Refining a nanobody against a phage tail terminator protein

The target is a phage tail terminator protein from Chromatiaceae, possibly a single domain of it: MLDIAEDYLATEQHLDNVLASVTGLKKVYCSADMAEVTDKTQVTPCAHVIYLGDKVPESVAAGSLTHVTQTWMVVLAVRLSRDSSKEAGQLLARTLRAVQNSSYVQGIGPLNRVNATARPLLKGGFGYYPLAFEVKFRVK

The starting nanobody, numbered sequentially along its chain rather than by an antibody scheme: DVQLQESGGGLVQAGGSLRLSCAASGSISDLLIVGWWRQAPGKEREFVARITILSDIKLADSVKGRFTISIDSAENTLALQMNRLKPEDTAVYYCFAFDLPLYWGQGTQVTVSS

Predicted structure:
């Protein structure tokens, strides 16, 4: 049951659920998998779901709700091949369609794409394509 | 590839302090996540602390109030300040970085005598 009042990181499970429907992704890796996954063991094509942190105002007006913005990264990993650029492009488009404007509960703003803090990377026989999303909500 | 090298481990009496450092081959401030795990003999690896590229800090409950994680931009190192050490903190401490795949250091031994 996804409820940000019960789990501040409930968006992780939402992203896992949404990404499970993306045609062509074989695996979704979340924070529980981090210590177990290496470039030698990862199943591709896959997505990595990463929480990067939240942002709150330095001060808020008395009596106002606190406006929270969380940043989540979704990194697509594709094995390099003659066709990997086309495969990555298709997966990027499908992932953006699935995640952009998705939400799981009233009172939580939908996921909205923002600039990723990392650039695409070719490494170890894989292409990595980062996407970043914000979710916004108020607390109290 | 990100290469990580830990230093600062050693033997210390209970109640004492140690400061671990982790040097990275590239700019540590550009890494998505950097942090520390530890493994005691006969136990599973245990998360200790991490910092994200957005400066979000998480510490394991077992070390909150005693350990502090930080990045030293001038020295390009990740640090773990460990205070009020207990025998149960005895472990090999591993630096890790996530910059699209995971990278691990070789580990540094911390031994806390009673």
């Amino acid at each position: 049951m996804l409820d940000i009042a019960e789990d501040y990181l409930a968006t992780e499970q939402h992203l896992d659920n949404v990404l499970a429907s993306v045609t062509g992704l074989k695996k979704v890796y979340c924070s529980a998998d981090m210590a177990e996954v290496t470039d030698k063991t990862q199943v591709t094509p896959c997505a990595h779901v990463i929480y990067l942190g939240d942002k709150v105002p330095e001060s808020v007006a008395a009596g106002s709700l606190t406006h929270v913005t969380q940043t989540w990264m979704v990194v697509l990993a594709v094995r390099l091949s003659r066709d990997s650029s086309k495969e990555a492009g298709q997966l990027l488009a499908r992932t953006l369609r699935a995640v952009q404007n998705s939400s799981y509960v009233q009172g939580i703003g939908p996921l909205n794409r923002v600039n990723a803090t990392a650039r695409p990377l070719l490494k170890g026989g894989f292409g990595y394509y980062p996407l970043a999303f914000e979710v916004k909500f108020r607390v109290k | 590839d990100v290469q990580l090298q830990e230093s600062g481990g050693g033997l210390v009496q209970a109640g004492g302090s140690l400061r671990l450092s982790c040097a990275a081959s590239g700019s540590i401030s550009d890494l998505l996540i950097v942090g520390w795990w530890r493994q005691a003999p006969g136990k599973e690896r245990e998360f200790v602390a991490r910092i994200t590229i957005l400066s979000d800090i998480k510490l394991a409950d077992s070390v909150k109030g005693r350990f502090t994680i930080s990045i030293d931009s001038a020295e390009n190192t990740l640090a773990l300040q460990m205070n009020r050490l207990k025998p149960e903190d005895t472990a090999v401490y591993y630096c890790f970085a996530f910059d699209l795949p995971l990278y691990w250091g070789q580990g540094t031994q911390v031994t806390v005598s009673s």

Every structure and outcome here is a computed prediction, and no binding was measured.

Step 1. The first swap is L54->T in the nanobody's CDR2, where the leucine rests against L52 and T71, both in strands of the target. The change is predicted to be harmful. The variant has no reliable docked position, so there are no new contacts to inspect. Threonine is shorter and more polar than leucine, and it may be unable to cover the same patch. The starting design remains the running best.

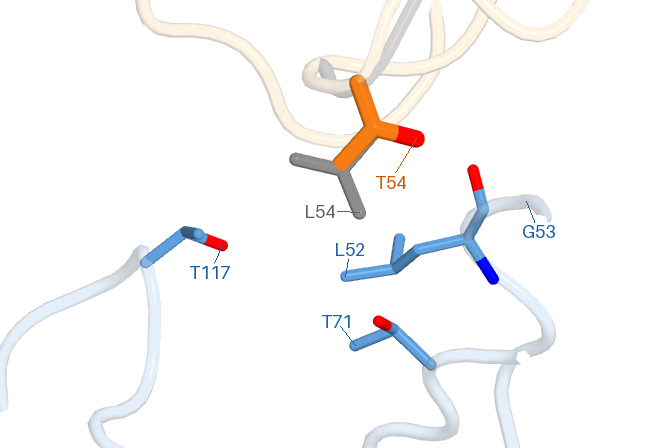
L54->T overlaid on the earlier pose near target L52, G53, T71 and T117, with the old side chain in gray, the new one in orange and target residues in blue. Each close-up shows one of several predicted models, with close polar atoms joined by dashes; some don't hold up in repeat predictions, and the text doesn't count them.

Step 2. T52->W changes a CDR2 threonine that lies against the target's L52 and hydrogen bonds to its backbone. The result is a predicted loss, and the swap is dropped. Where this variant would sit on the target is uncertain. A small hydroxyl-bearing side chain can get close to a strand's backbone, whereas tryptophan probably takes up too much room and cannot offer the same bond.

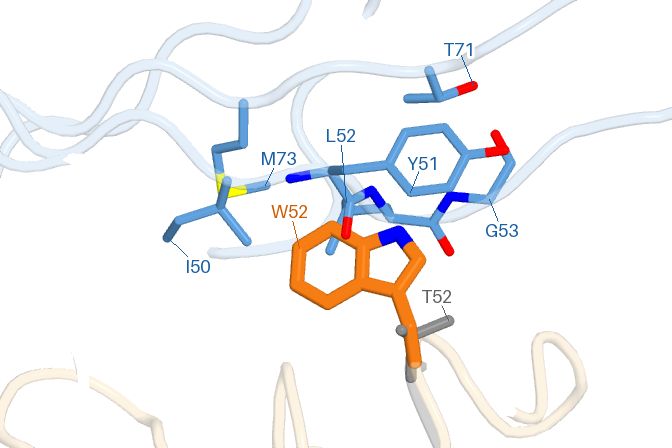
T52->W overlaid on the earlier pose, beside target residues I50 to G53, T71 and M73.

Step 3. With L54->W, the binder leucine that touches target L52 and T71 becomes a large aromatic residue. This is predicted to be harmful, so the running best is unchanged. No convincing complex emerges. Since both a smaller and a larger side chain do worse, the site seems to care about shape, and extra hydrophobic surface is not enough.

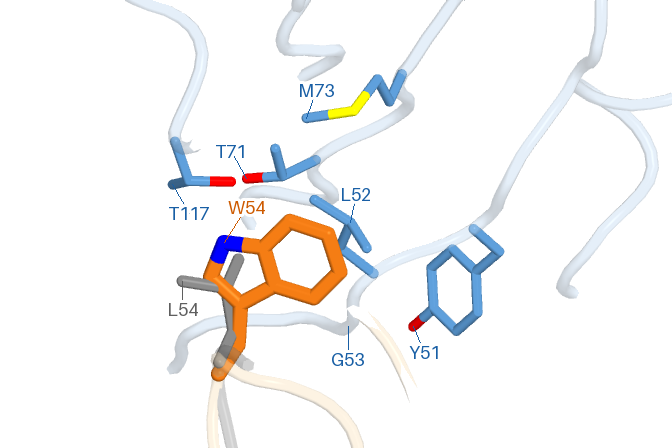
L54->W overlaid on the earlier pose, with target residues including L52, M73, T71 and T117.

Step 4. In CDR3, L102->K replaces a leucine that leans on M34, in a helix of the target. The swap brings a predicted gain and joins the running best. The lysine still lies along M34, and it also hydrogen bonds to the backbone of target D33, M34 and V37. Elsewhere, binder W37 picks up target M34 and binder L100 picks up target P130. Lysine likely suits this spot because its carbon chain can do some of leucine's packing while its charged tip reaches backbone carbonyls near the end of the helix.

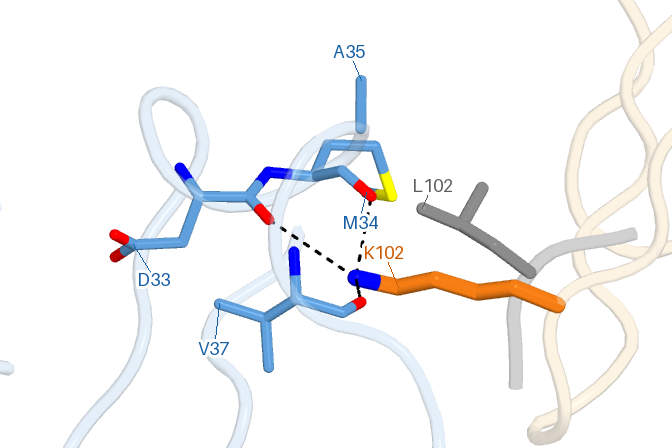
L102->K beside target D33, M34, A35 and V37.

Step 5. L54->G removes the binder side chain that meets target L52 and T71. The predicted loss is large, and the leucine stays. The model cannot place this variant with confidence. Glycine has nothing to lay against the target and also makes a loop more flexible, and either effect could contribute.

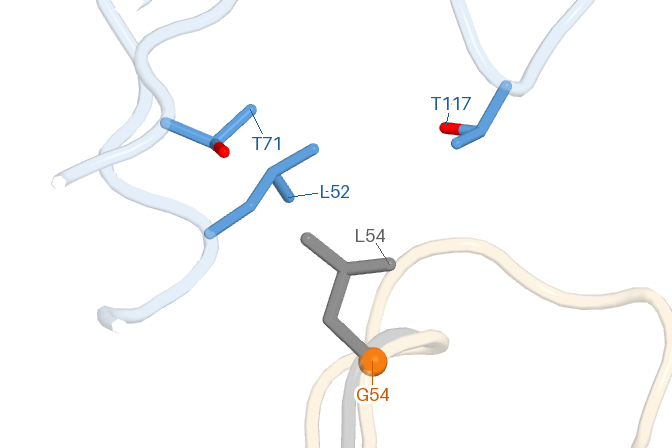
L54->G overlaid on the earlier pose, near target L52, T71 and T117.

Step 6. T52->L puts a leucine in place of the binder threonine that touches target L52 and bonds to its backbone. It is predicted to be very harmful and is not kept. The variant lacks a dependable binding position. Leucine and tryptophan are both bulkier than threonine and both lack its hydroxyl, so the cause could be crowding, the missing hydrogen bond, or the two together.

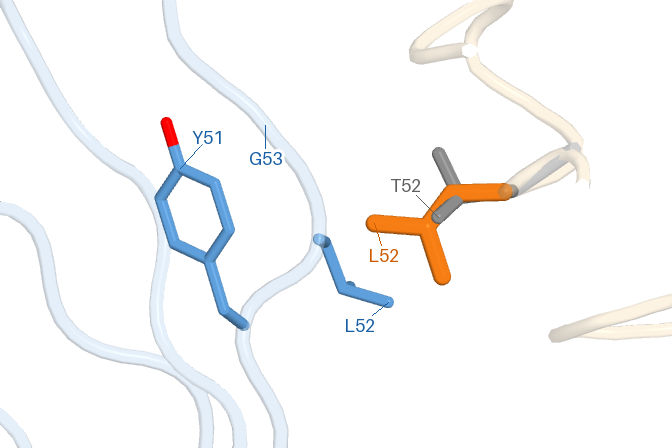
T52->L overlaid on the earlier pose, next to target Y51, L52 and G53.

Step 7. Next is I53->Q, at a CDR2 isoleucine that only grazes T117 in a loop of the target. The swap is predicted to be harmless but brings no advantage, so the running best keeps isoleucine. The glutamine does form a hydrogen bond to T117. A bond at the rim of an interface has to compete with water, which may be why this one earns so little.

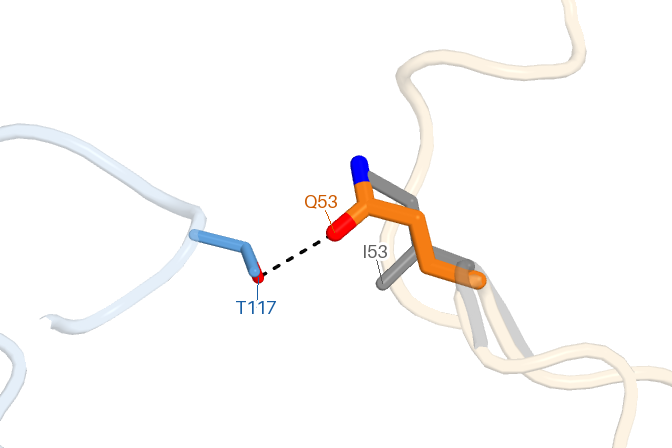
I53->Q and target T117.

Step 8. F98->W enlarges a CDR3 aromatic residue that sits on the target's I50. This is predicted to be helpful, and W98 is carried forward alongside K102. The tryptophan keeps I50 and extends to target H48 and M34. Around it, binder I33 now touches M34 and binder I53 touches target L52, while K102 gives up its packing against M34. The broader ring probably fills space between the target's strand and helix that phenylalanine leaves open.

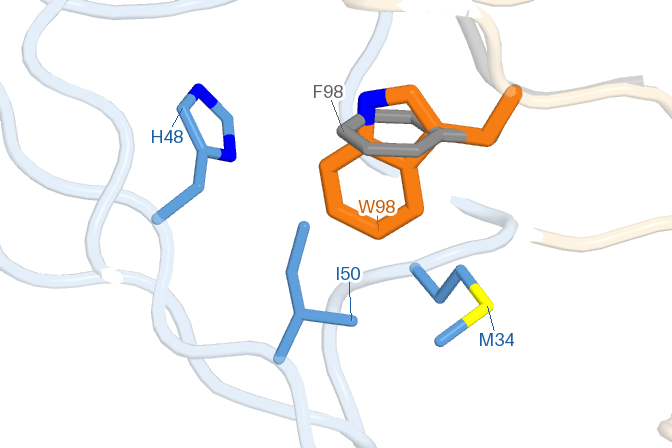
F98->W among target M34, H48 and I50.

Step 9. L54->Y tries tyrosine in place of the CDR2 leucine lying on target L52 and T71. A predicted loss follows, and the running best stands. The tyrosine keeps those contacts and adds target T117, but neighboring binder I53 comes away from target L52. The ring may nudge the loop out of its preferred fit. Together with threonine, tryptophan and glycine, this suggests that leucine's size and shape match the site, and that touching more residues need not mean fitting better.

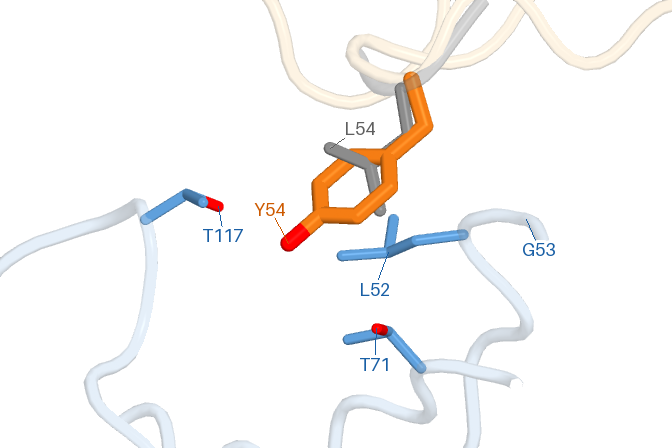
L54->Y with target L52, G53, T71 and T117.

Step 10. Y103->Q alters a CDR3 tyrosine that hydrogen bonds to target K123 in the starting design but only brushes it in the running best. The predicted loss is a large one, and the swap is discarded. The glutamine finds no lasting partner on the target. The salt bridge from binder D1 to K123 disappears, as does the contact of binder I33 with target M34. Binder L54, P101 and K102 gain contacts with target T117, D39 and M34 respectively, and binder E44 moves away from the like-charged target E36, but these shifts do not compensate. Such scattered changes suggest that the tyrosine helps hold CDR3 and the nearby N-terminus in position.

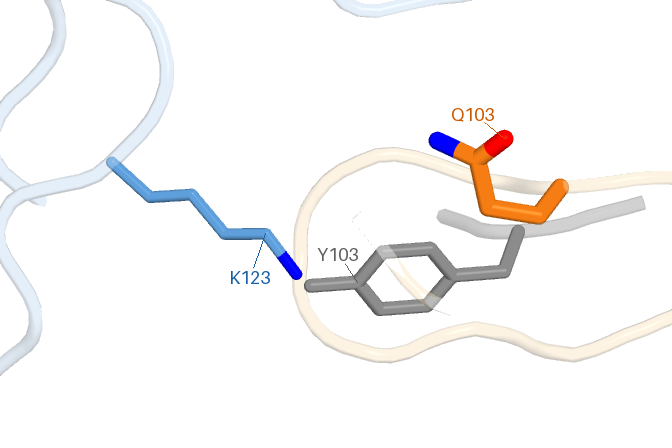
Y103->Q near target K123.

Step 11. I53->G strips the side chain from a CDR2 isoleucine that now rests on target L52. This is predicted to be strongly harmful, so isoleucine stays. No trustworthy arrangement of the complex is found. Glutamine was tolerated here in an earlier running best, so the position may need a side chain that steadies the loop more than it needs a hydrophobic one.

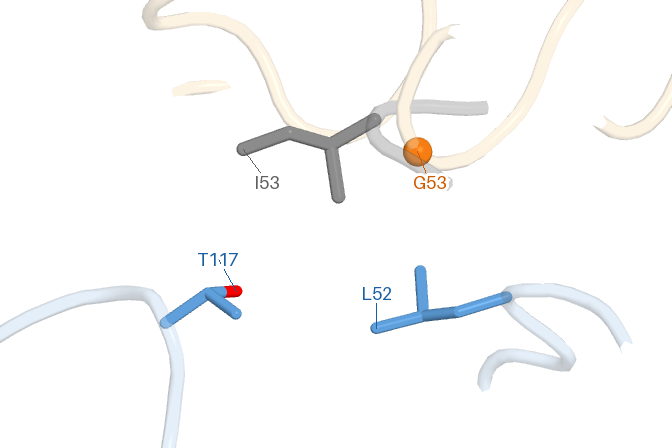
I53->G overlaid on the earlier pose, near target L52 and T117.

Step 12. At the base of CDR3, F96->M exchanges a phenylalanine that contacts target M34. The outcome is a predicted loss, leaving the running best as it is. Methionine still touches M34, and binder P101 and K102 gain contacts with target Y128 and M34 respectively. However, binder W37 loses target A35 and binder I53 loses target L52. A rigid ring may brace this part of the interface better than a flexible chain, though the contacts alone do not settle the reason.

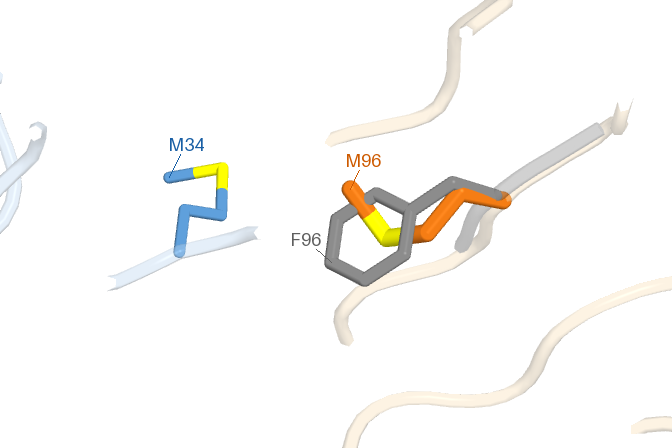
F96->M next to target M34.

Step 13. I33->P changes a CDR1 isoleucine that spans target M34 and I50. The swap is predicted to do substantial harm and is left behind. The variant does not settle into a credible binding mode. Proline has less reach than isoleucine, restricts the backbone and lacks an amide hydrogen, so it may disturb the nanobody's own structure as well as its hydrophobic contacts.

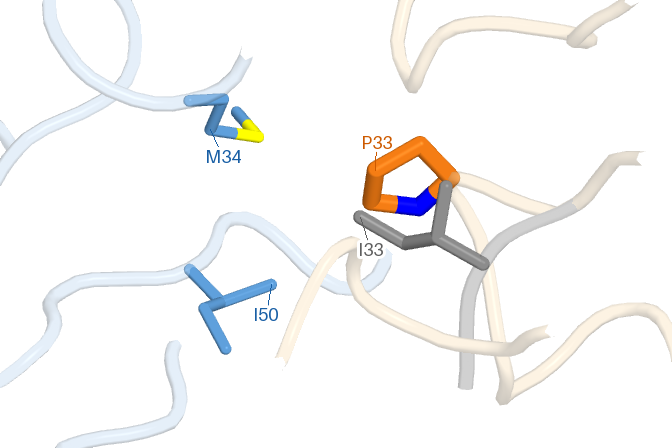
I33->P with target M34 and I50.

Step 14. L100->H swaps a CDR3 leucine nestled among target V75, A118, L121 and Y128. Here the prediction is a large loss, and the leucine is retained. The model gives no firm placement for the variant. The surrounding target residues are largely nonpolar, and a flat, polar histidine ring would probably fit them poorly while burying nitrogens that need hydrogen bond partners.

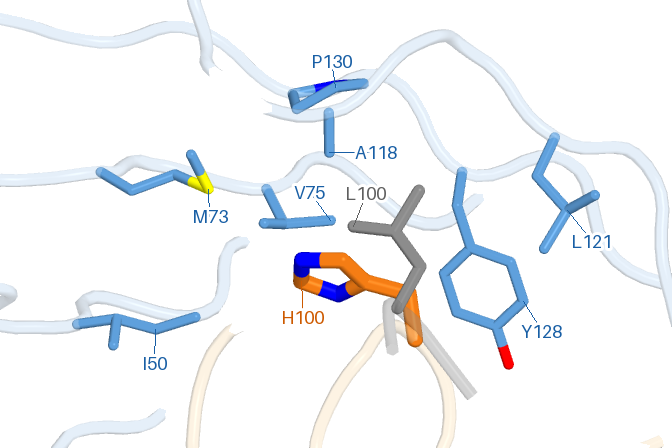
L100->H overlaid on the earlier pose, amid target residues including V75, A118, L121, Y128 and P130.

Step 15. D30->S replaces a CDR1 aspartate that has no consistent contact with the target. It is predicted to be helpful and enters the running best. The serine has no consistent contact either, so the interface does not explain the gain. Removing a negative charge or changing the loop's preferred shape might matter, but both ideas are speculation.

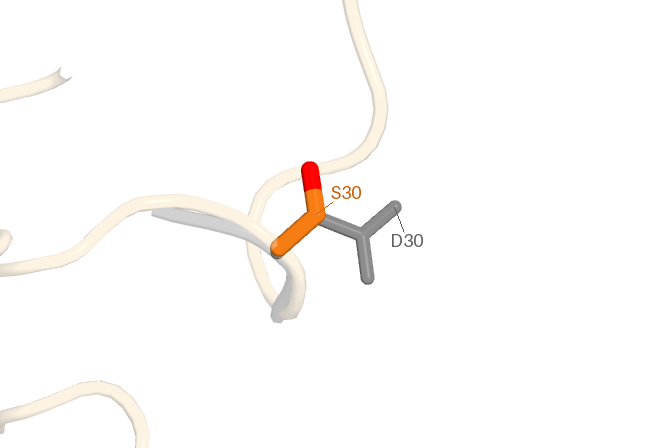
D30->S, with no target residue close enough to be drawn.

The best design overall carries D30->S + F98->W + L102->K. It is a large predicted gain over the start, although confidence in its modelled interface is only moderate.

Its sequence is: DVQLQESGGGLVQAGGSLRLSCAASGSISSLLIVGWWRQAPGKEREFVARITILSDIKLADSVKGRFTISIDSAENTLALQMNRLKPEDTAVYYCFAWDLPKYWGQGTQVTVSS

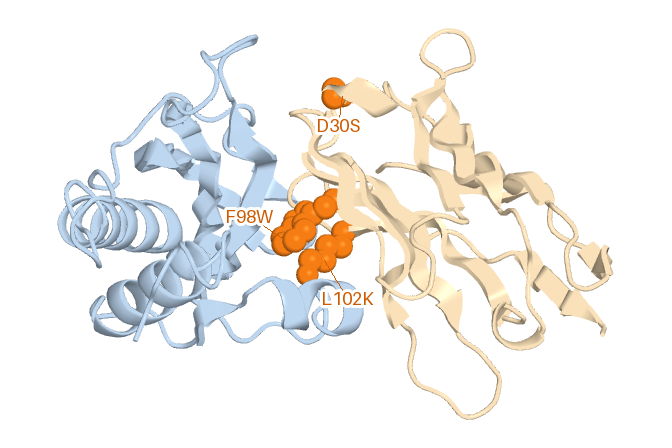
The final complex, with the target in pale blue, the binder in pale orange and the side chains that differ from the start as orange spheres.

For this target, the predictions favor a largely hydrophobic binding surface with a few well-placed polar groups. Target M34 is a hub, touched by binder I33, W37, F96 and W98, and the neighboring target A35 meets binder W37 and W104. The preferred side chains here are a broad aromatic at binder position 98, reaching across to target H48 and I50, phenylalanine at 96 and isoleucine at 33. Lysine is favored at 102, where it bonds to the backbone of target M34 and V37 in the final design. Leucine suits position 100, in the patch formed by target V75, A118, L121, Y128 and P130.

Along the target strand bearing L52, the predictions favor a small hydrogen-bonding threonine at binder position 52, a side chain such as isoleucine or glutamine at 53, and leucine at 54. Near target K123, they favor keeping binder Y103, which appears to support the salt bridge from binder D1. Away from the contacts, serine is preferred to aspartate at 30. The changes they disfavor in the binder are glycine at 53 or 54, proline at 33, bulky hydrophobic residues at 52, threonine or large rings at 54, methionine at 96, histidine at 100 and glutamine at 103.